The starting design is an 82-residue minibinder that sits against the C4-dicarboxylate transport transcriptional regulatory protein DctD from Nitrososphaeria, mainly through its second and third helices. The target sequence shown may be one domain of that protein. All structures and outcomes here come from computation, and none has been measured in an experiment.

Target: MSHRNPGASYNRIGEPSIAIIDDEKDLLFVYKKALELQRLKVVTFDDSSVALNELKVRYKKYSMILVDIRMPKVNGYQLINEIKRIDPSIKTILMSAYDVSDLEVHDNLNDGVKIDRIMHKPFSLIKLISTVKTLLEK

Starting design: MSDRREAIRKILENFVEFSLKNPDVTVEHIAEAVKQFREYGVSDENLEKFIELQVLKGNMDPEELRERLEELLEEIEEDDDE

Here is the predicted structure of the unmutated complex.
Amino acid sequence: MSHRNPGASYNRIGEPSIAIIDDEKDLLFVYKKALELQRLKVVTFDDSSVALNELKVRYKKYSMILVDIRMPKVNGYQLINEIKRIDPSIKTILMSAYDVSDLEVHDNLNDGVKIDRIMHKPFSLIKLISTVKTLLEK
Amino acid sequence: MSDRREAIRKILENFVEFSLKNPDVTVEHIAEAVKQFREYGVSDENLEKFIELQVLKGNMDPEELRERLEELLEEIEEDDDE
């Protein structure tokens, strides 16, 4: 029933899901299907506010989020800041169509928050799969 | 109806020819093809098979890829049972 102790180390039970947040539906479809072929559980969101609400309530379900940097309503930095505040163990991949400087990352993330990986769009399916698998293994 | 099949075949053939010349096809290239297929009513199930082909094609010679393409077209036609 309750497998979690307050204040103790917190383990994910079962096979947790990967959340992918991007407002481009056809990209989400491709990401989801490609990763599901690797036997990974994927949940996609095309609305960043919906994604944030889900993650605030159900963060235990997720081990990783992939989030596009520029989205209406809640941008990728805001989403990462909130998720890392709730559960720092969730792996975060920021996806960007432009070169993101270290200064921009520093200016947009709360103190002590780090992104686990930045992926520059466009990228291949091979790159997507390898990046996700590598981060999940660690 | 034959126009739909021919349009879908052309999208598939053009994408495959591009892919054989460009081993690092991007997710954006695949998503654009998916968008085009959706405009012709291709089901999510068959779009998933198209994506699977993109993951597997690096291990296929051109004849095998052509056979898989024809199989996909046949499956798309079975879905279009209207």
């Amino acid at each position: 029933m309750s497998h979690r102790n307050p204040g103790a180390s917190y383990n994910r039970i079962g096979e947790p899901s990967i959340a992918i947040i991007d407002d481009e539906k056809d990209l989400l479809f491709v990401y989801k299907k490609a990763l599901e072929l690797q036997r990974l559980k994927v949940v996609t969101f095309d609305d960043s506010s919906v994604a944030l609400n889900e993650l605030k309530v159900r963060y235990k379900k997720y081990s990783m989020i992939l989030v596009d940097i520029r989205m209406p309503k809640v941008n990728g930095y805001q989403l990462i800041n909130e998720i890392k505040r709730i559960d720092p163990s969730i792996k975060t991949i920021l996806m960007s169509a432009y070169d993101v400087s270290d200064l921009e990352v520093h200016d947009n993330l709360n103190d002590g928050v780090k992104i686990d990986r930045i992926m520059h769009k466009p990228f291949s399916l091979i790159k997507l799969i390898s990046t996700v698998k590598t981060l999940l293994e660690k | 109806m034959s126009d739909r099949r021919e349009a879908i075949r052309k999208i598939l053939e053009n994408f495959v020819e591009f892919s054989l010349k460009n081993p690092d096809v991007t997710v954006e290239h695949i998503a654009e093809a998916v968008k085009q297929f959706r405009e012709y009513g291709v089901s999510d199930e068959n779009l998933e098979k198209f994506i699977e082909l993109q993951v597997l094609k690096g291990n296929m010679d051109p004849e095998e890829l052509r056979e898989r393409l024809e199989e996909l077209l046949e499956e798309i036609e079975e879905d279009d049972d209207e």

Binder helix 2 lies across target Asp26, Leu27, Val30, Tyr31 and Leu125 and reaches the target loop holding Pro122 and Phe123. Helix 3 covers target Phe29, Val30, Lys33, Ala34 and Leu37. Salt bridges join binder Arg38 to target Asp26 and binder Glu48 to target Lys33. Each variant makes substitutions in the running best, initially this design, and is compared with it.

What happens on changing binder glutamate 28 to lysine and valine 55 to asparagine?

Result: Predicted affinity is lower. Lys28 only grazes target Leu27 and Pro122, where glutamate packed. On helix 3, polar Asn55 trades valine's packing on target Leu37 for faint contact with a largely hydrophobic patch. Either loosening could be responsible.

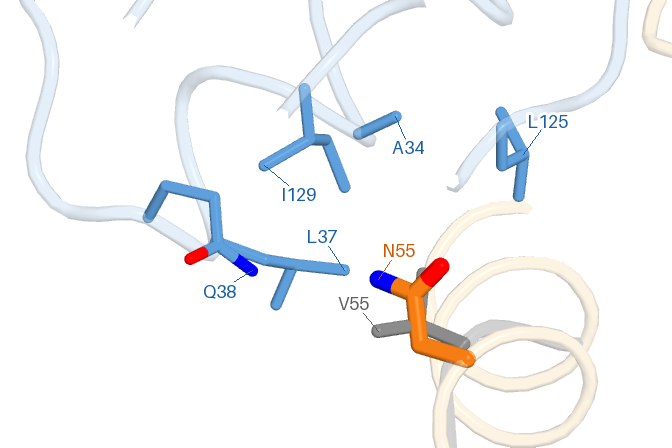
Binder valine 55 to asparagine near target Ala34, Leu37, Gln38, Leu125 and Ile129, with the old side chain gray, the new one orange and target residues blue. The close-ups each come from a single predicted structure, whose polar contacts are dashed; the description keeps to bonds found in a majority of the models.

How does the design fare with binder arginine 38 to glutamate and glutamate 52 to methionine?

Result: The predicted loss is large. Glu38 cannot replace arginine's salt bridge to target Asp26, since both are acidic, and Met52 gives up the packing on target Leu37. The bridge from binder Glu48 to target Lys33 also disappears. Charge reversal is a plausible cause, though it is not tested alone.

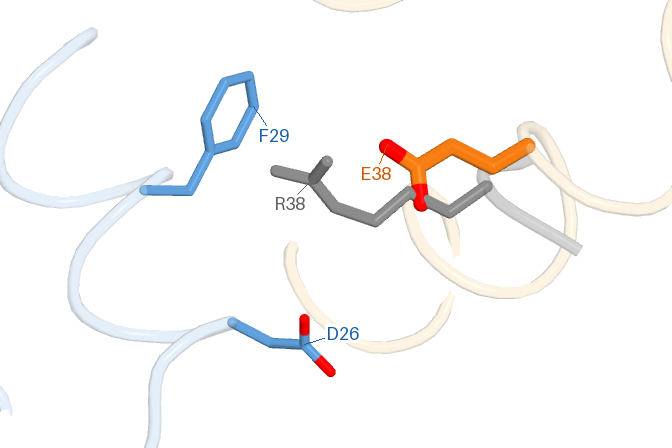
Binder arginine 38 to glutamate, with target Asp26 and Phe29.

What about binder glutamate 6 to alanine, in helix 1?

Result: The variant ranks about the same. Neither side chain has a lasting contact with the target, which probably explains the indifference.

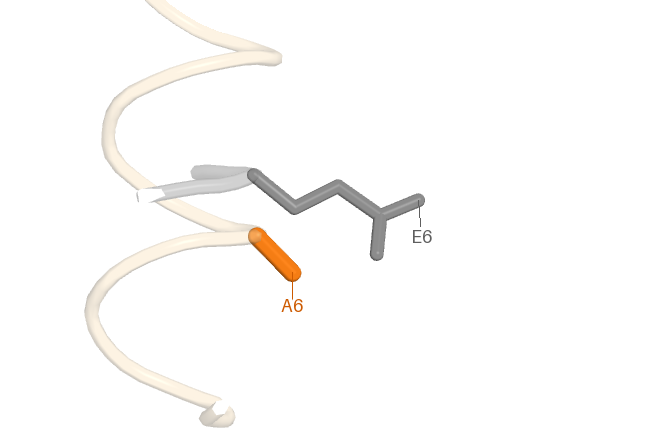
Binder glutamate 6 to alanine, with no target residue near enough to draw.

What comes of binder glutamate 28 to tyrosine with valine 55 to asparagine?

Result: The pair is predicted to weaken binding. Tyr28 keeps target Leu27 and Pro122 and adds Lys121, while binder Val27 shifts from target Val30 to Leu27. Asn55 again barely meets the patch around target Leu37. Its presence in two losing variants suggests, without proving, that an amide suits this greasy surface poorly.

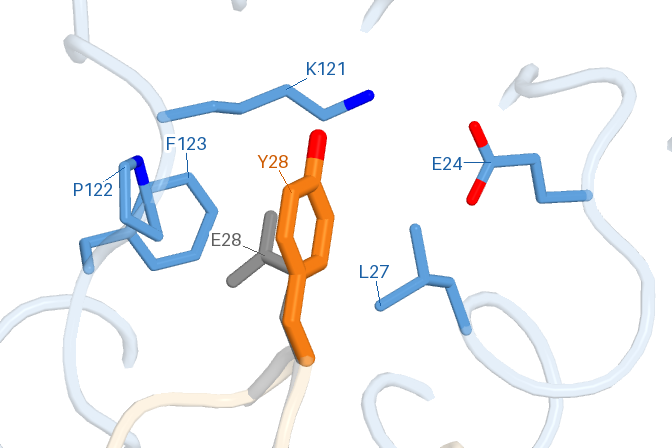
Binder glutamate 28 to tyrosine, with target Leu27, Lys121, Pro122 and Phe123.

How do binder valine 27 to alanine and isoleucine 51 to valine perform?

Result: Predicted affinity is higher, and this variant becomes the running best. Ala27 lets go of the packing on target Val30 and Phe123 but keeps Tyr31, Leu125 and the backbone hydrogen bond to Phe123. Val51 leaves target Ala34 while holding Phe29, Val30 and Lys33.

Elsewhere, binder Val34 now packs on target Asp26, binder Glu48 on target Phe29, and binder Val55 on target Leu125. Smaller side chains may let both helices settle closer, though neither substitution can be credited separately.

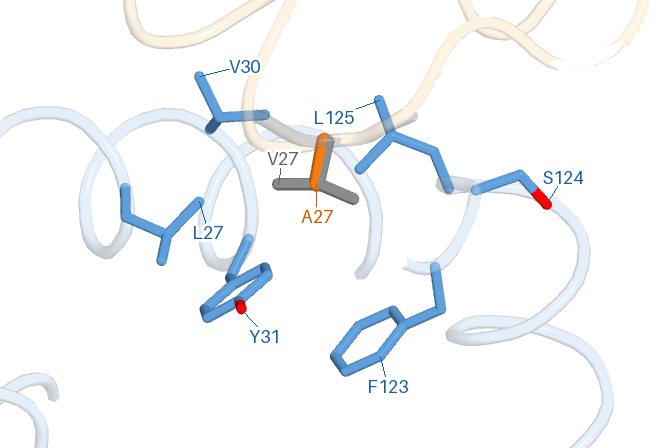
Binder valine 27 to alanine, with target Val30, Tyr31, Phe123 and Leu125.

What follows from binder alanine 31 to proline and glutamate 48 to aspartate?

Result: This variant ranks far worse. Pro31 adds target Val30 to alanine's contacts with Asp26 and Leu27, and Asp48 forms a salt bridge with target Lys33 but leaves Phe29. Binder Thr26 loses target Pro122 and Phe123, and binder Ala27 loses target Tyr31. Proline cannot donate a backbone hydrogen bond, so it may distort helix 2 and displace these neighbors.

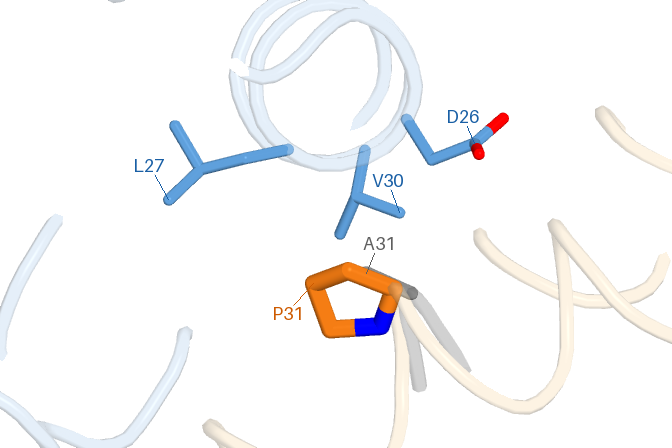
Binder alanine 31 to proline, with target Asp26, Leu27 and Val30.

What if binder alanine 27 to valine accompanies glutamate 48 to methionine?

Result: There is a predicted loss. Val27 regains target Val30 and Phe123, yet binder Val55 loses target Leu125, consistent with valine propping the surfaces apart. Met48 keeps target Lys33 but drops Phe29, so it may share the blame.

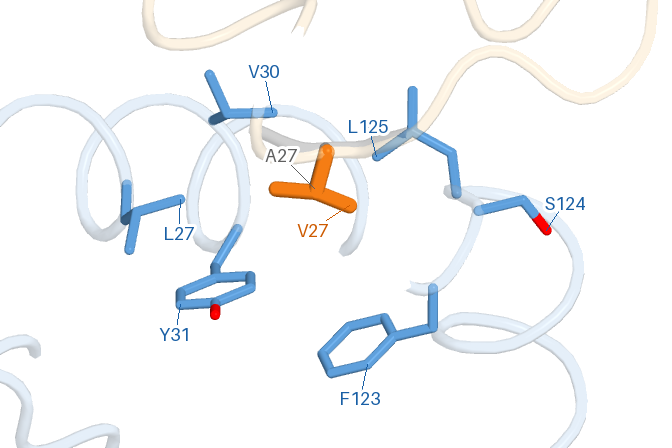
Binder alanine 27 to valine, with target Val30, Tyr31, Phe123 and Leu125.

What does binder isoleucine 30 to threonine do?

Result: It is predicted to weaken binding. Isoleucine on helix 2 spans target Val30 and Leu125, whereas threonine reaches only Val30. A shorter, more polar side chain probably covers this hydrophobic spot less well.

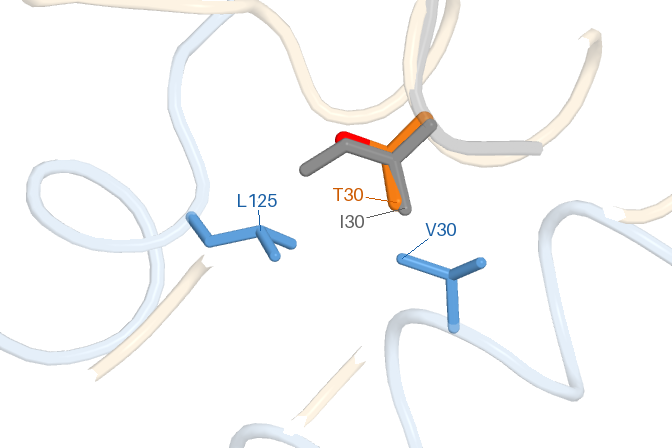
Binder isoleucine 30 to threonine, with target Val30 and Leu125.

How does binder glutamate 28 to glutamine compare?

Result: Predicted affinity is essentially unchanged, and the running best stays. Packing on target Leu27 and Pro122 fades to a light touch, so neither that packing nor the negative charge appears essential.

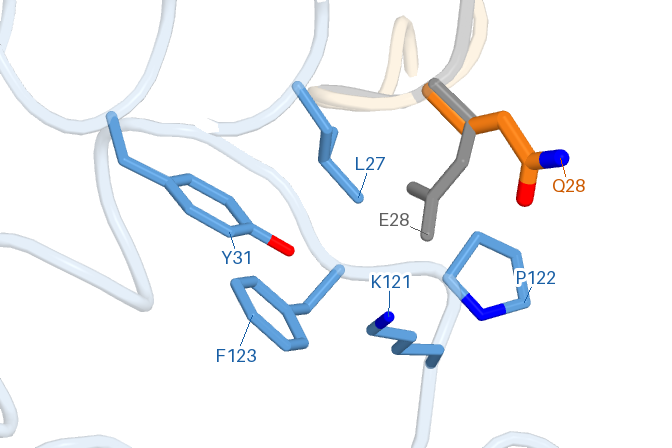
Binder glutamate 28 to glutamine, with target Leu27, Lys121 and Pro122.

What is the effect of binder glutamate 28 to isoleucine with leucine 47 to isoleucine?

Result: The pair ranks worse. Ile28 adds target Lys121 to Leu27 and Pro122, and Ile47 still packs on target Phe29. However, binder Asp44 and Glu48 both lose that ring, and binder Ala27 loses target Leu125. These indirect losses may outweigh the added contact.

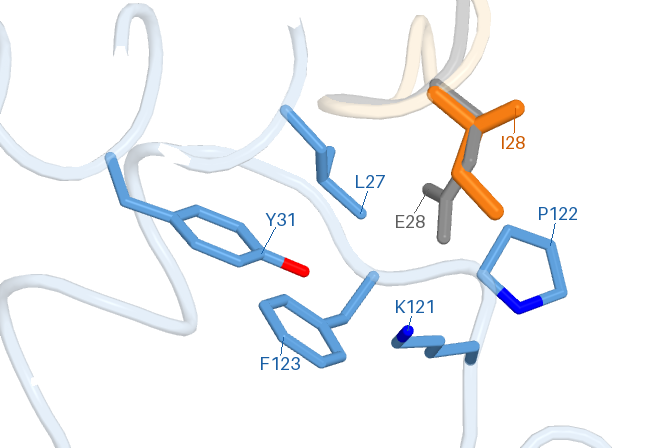
Binder glutamate 28 to isoleucine, with target Leu27, Lys121 and Pro122.

And binder aspartate 3 to glycine?

Result: The ranking barely moves. This position at the start of helix 1 makes no steady target contact with either residue.

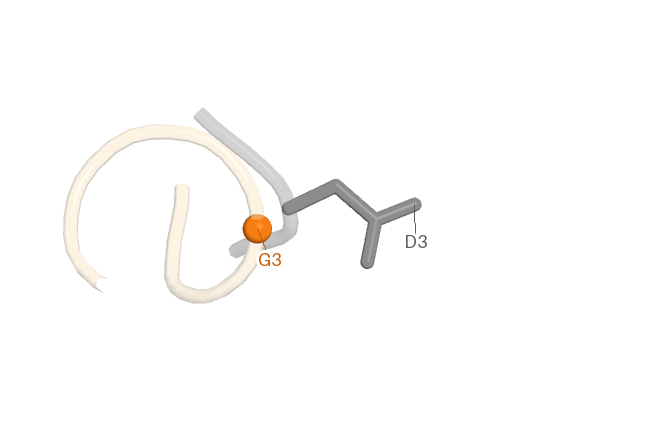
Binder aspartate 3 to glycine, with no target residue in range to draw.

What does binder leucine 47 to isoleucine do alone?

Result: Predicted affinity is lower. Ile47 packs on target Phe29 as leucine does, but binder Asp44 again loses the ring. Isoleucine branches closer to the backbone, which may disturb the local fit of helix 3. This substitution could account for the earlier loss alongside Ile28.

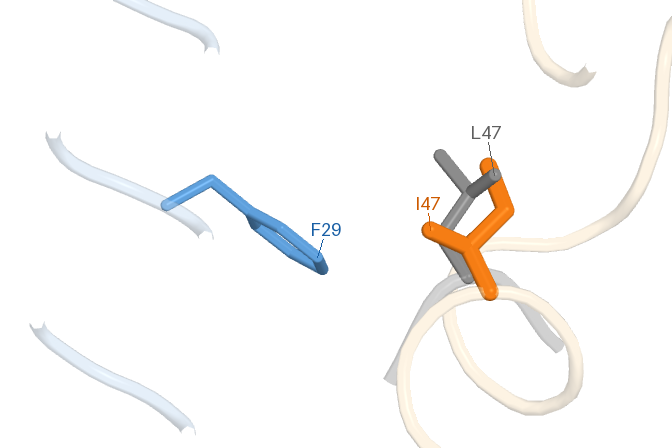
Binder leucine 47 to isoleucine, with target Phe29.

What about binder glutamate 28 to glutamine with glutamate 78 to alanine?

Result: No clear change is predicted. Gln28 merely brushes target Glu24, Leu27 and Pro122, and position 78 in helix 4 stays off the interface. Both acidic side chains seem dispensable.

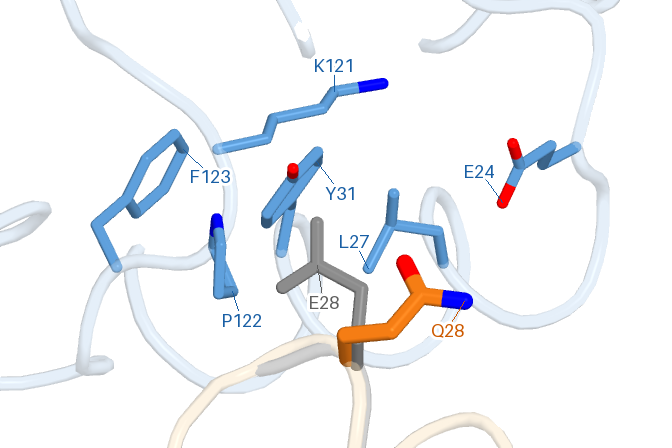
Binder glutamate 28 to glutamine, with target Glu24, Leu27 and Pro122.

How do binder alanine 27 to methionine and lysine 35 to alanine fare?

Result: Together they give a predicted loss. Met27 keeps alanine's contacts and adds target Val30, Phe123, Ser124 and Leu128, while position 35 only skims target Asp26 either way. Wider contact need not mean better fit: methionine may crowd the site, although removing a positive charge near Asp26 could also matter.

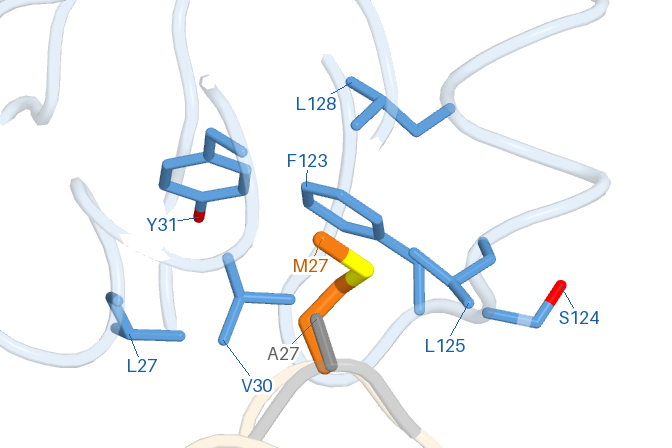
Binder alanine 27 to methionine, with target Tyr31, Phe123, Leu125 and Leu128.

What happens with binder alanine 27 to lysine?

Result: Predicted affinity is much lower. The backbone hydrogen bond survives, but Lys27 exchanges target Leu125 for Leu27 and Phe123 and brings its positive charge near target Lys121. Binder Glu28 loses target Leu27, and binder Val34 loses target Asp26. Repulsion and bulk in a mostly nonpolar site probably both contribute.

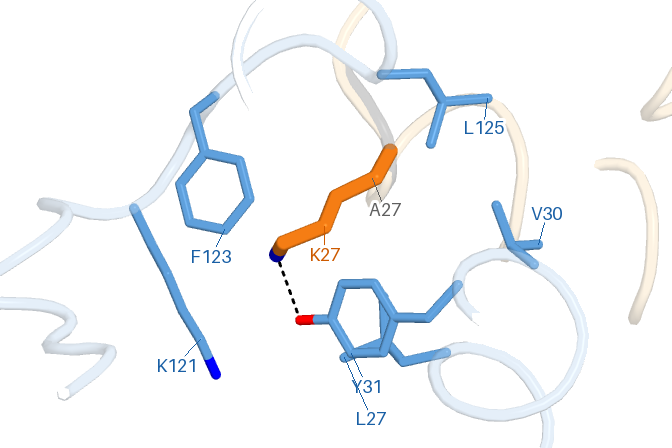
Binder alanine 27 to lysine, with target Leu27, Tyr31, Lys121, Phe123 and Leu125.

What comes of binder alanine 31 to tyrosine with glutamate 48 to glutamine?

Result: The variant ranks worse. Tyr31 extends to target Glu24 and Val30, while binder Glu28 loses target Leu27. Gln48 hydrogen-bonds to target Lys33 but leaves Phe29, and binder Val55 and Leu56 gain target Ile129 and Leu37, respectively. The ring may be too large for alanine's place, but the contacts do not settle the cause.

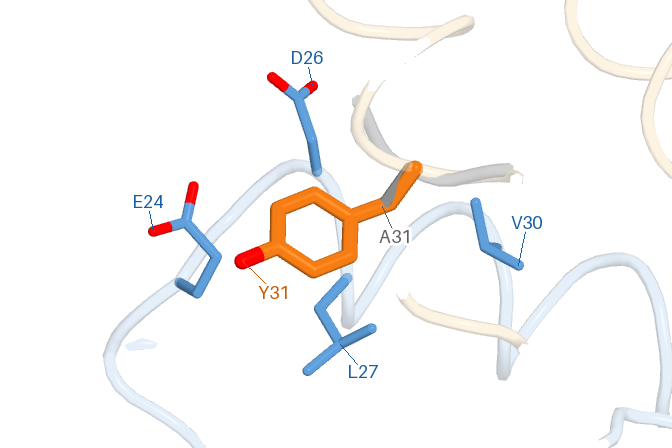
Binder alanine 31 to tyrosine, with target Glu24, Asp26, Leu27 and Val30.

How does the design respond to binder glutamate 28 to isoleucine and valine 34 to tyrosine?

Result: Binding is predicted to weaken sharply. Both positions keep their partners, Ile28 on target Leu27 and Pro122, and Tyr34 on target Asp26 and Phe29. Yet binder Asp44 and Leu47 both lose Phe29, suggesting that the bulky tyrosine pushes helix 3 away from it.

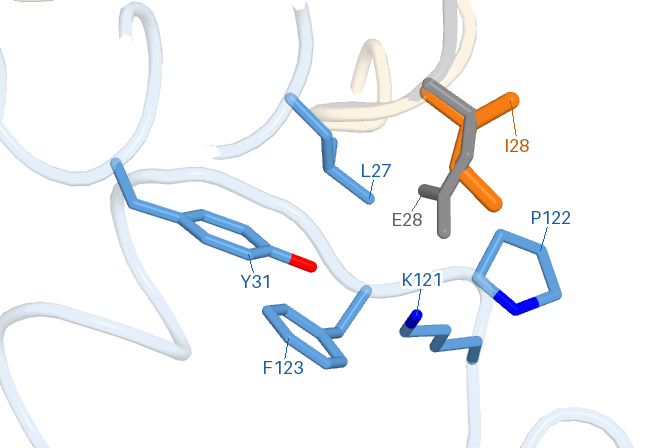
Binder glutamate 28 to isoleucine, with target Leu27, Lys121 and Pro122.

What is the effect of binder glutamate 48 to threonine?

Result: A predicted gain makes this the running best. Thr48 packs on target Lys33 and gives up Phe29, while binder Val55 gains target Ile129 and binder Leu56 gains target Leu37. A compact, neutral side chain may seat the far end of helix 3 better. The same gains appeared in the losing Tyr31 and Gln48 variant, so they do not guarantee improvement.

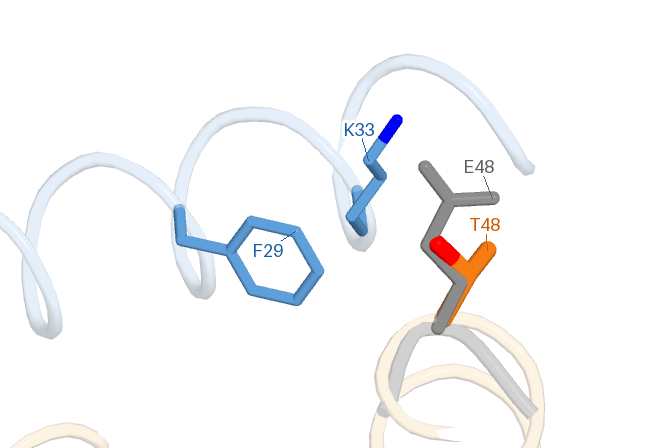
Binder glutamate 48 to threonine, with target Phe29 and Lys33.

What about binder valine 34 to isoleucine with leucine 56 to asparagine?

Result: Predicted affinity is lower. Ile34 keeps target Asp26 and Phe29, but Asn56 scarcely reaches target Leu37, where leucine packed. Losing that hydrophobic contact is a likely cause, though extra bulk at position 34 cannot be excluded.

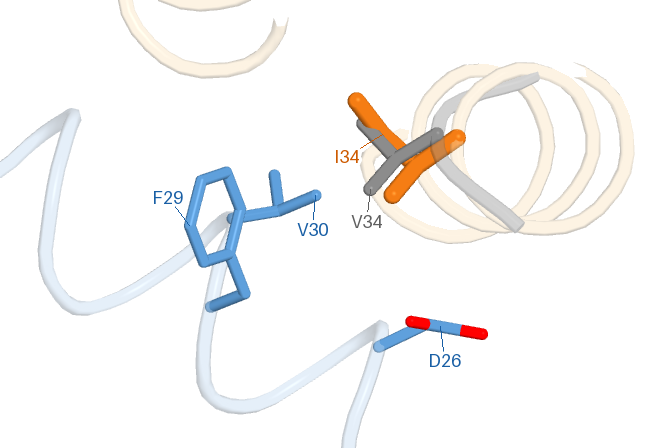
Binder valine 34 to isoleucine, with target Asp26, Phe29 and Val30.

The best design overall carries valine 27 to alanine, isoleucine 51 to valine and glutamate 48 to threonine. It ranks better than the start, and its interface is predicted with confidence.

Final design: MSDRREAIRKILENFVEFSLKNPDVTAEHIAEAVKQFREYGVSDENLTKFVELQVLKGNMDPEELRERLEELLEEIEEDDDE

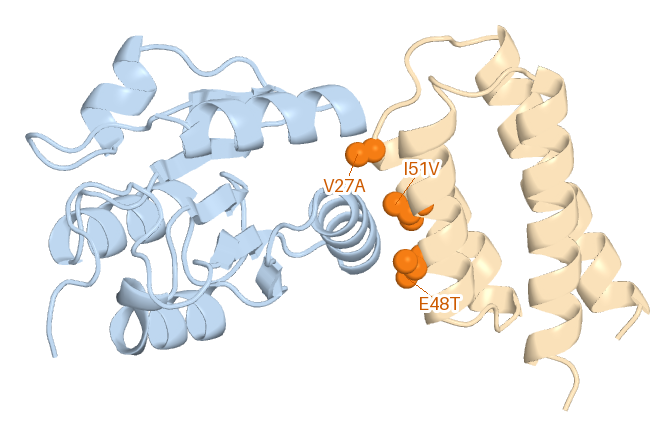
The whole final complex, with the target pale blue, the binder pale orange and side chains that differ from the start as orange spheres.

Against this target, the predictions favor compact side chains that let two helices lie close. On binder helix 2, they favor alanine at 27, beside the backbone hydrogen bond to target Phe123, and hydrophobic Ile30 across target Val30 and Leu125. They also support keeping Ala31 and Val34 small and Arg38 paired with target Asp26. On binder helix 3, they favor Leu47 on target Phe29, Thr48 on target Lys33, Val51 between them, and nonpolar Val55 and Leu56 around target Leu37.

They disfavor lysine at binder position 27 most clearly, along with threonine at 30 and isoleucine at 47. Evidence from paired substitutions also warns against bulk at 27, 31 or 34, proline at 31, an acid at 38 and asparagine at 55 or 56. Glutamine at 28 and the substitutions tried at 3, 6 and 78 make little predicted difference.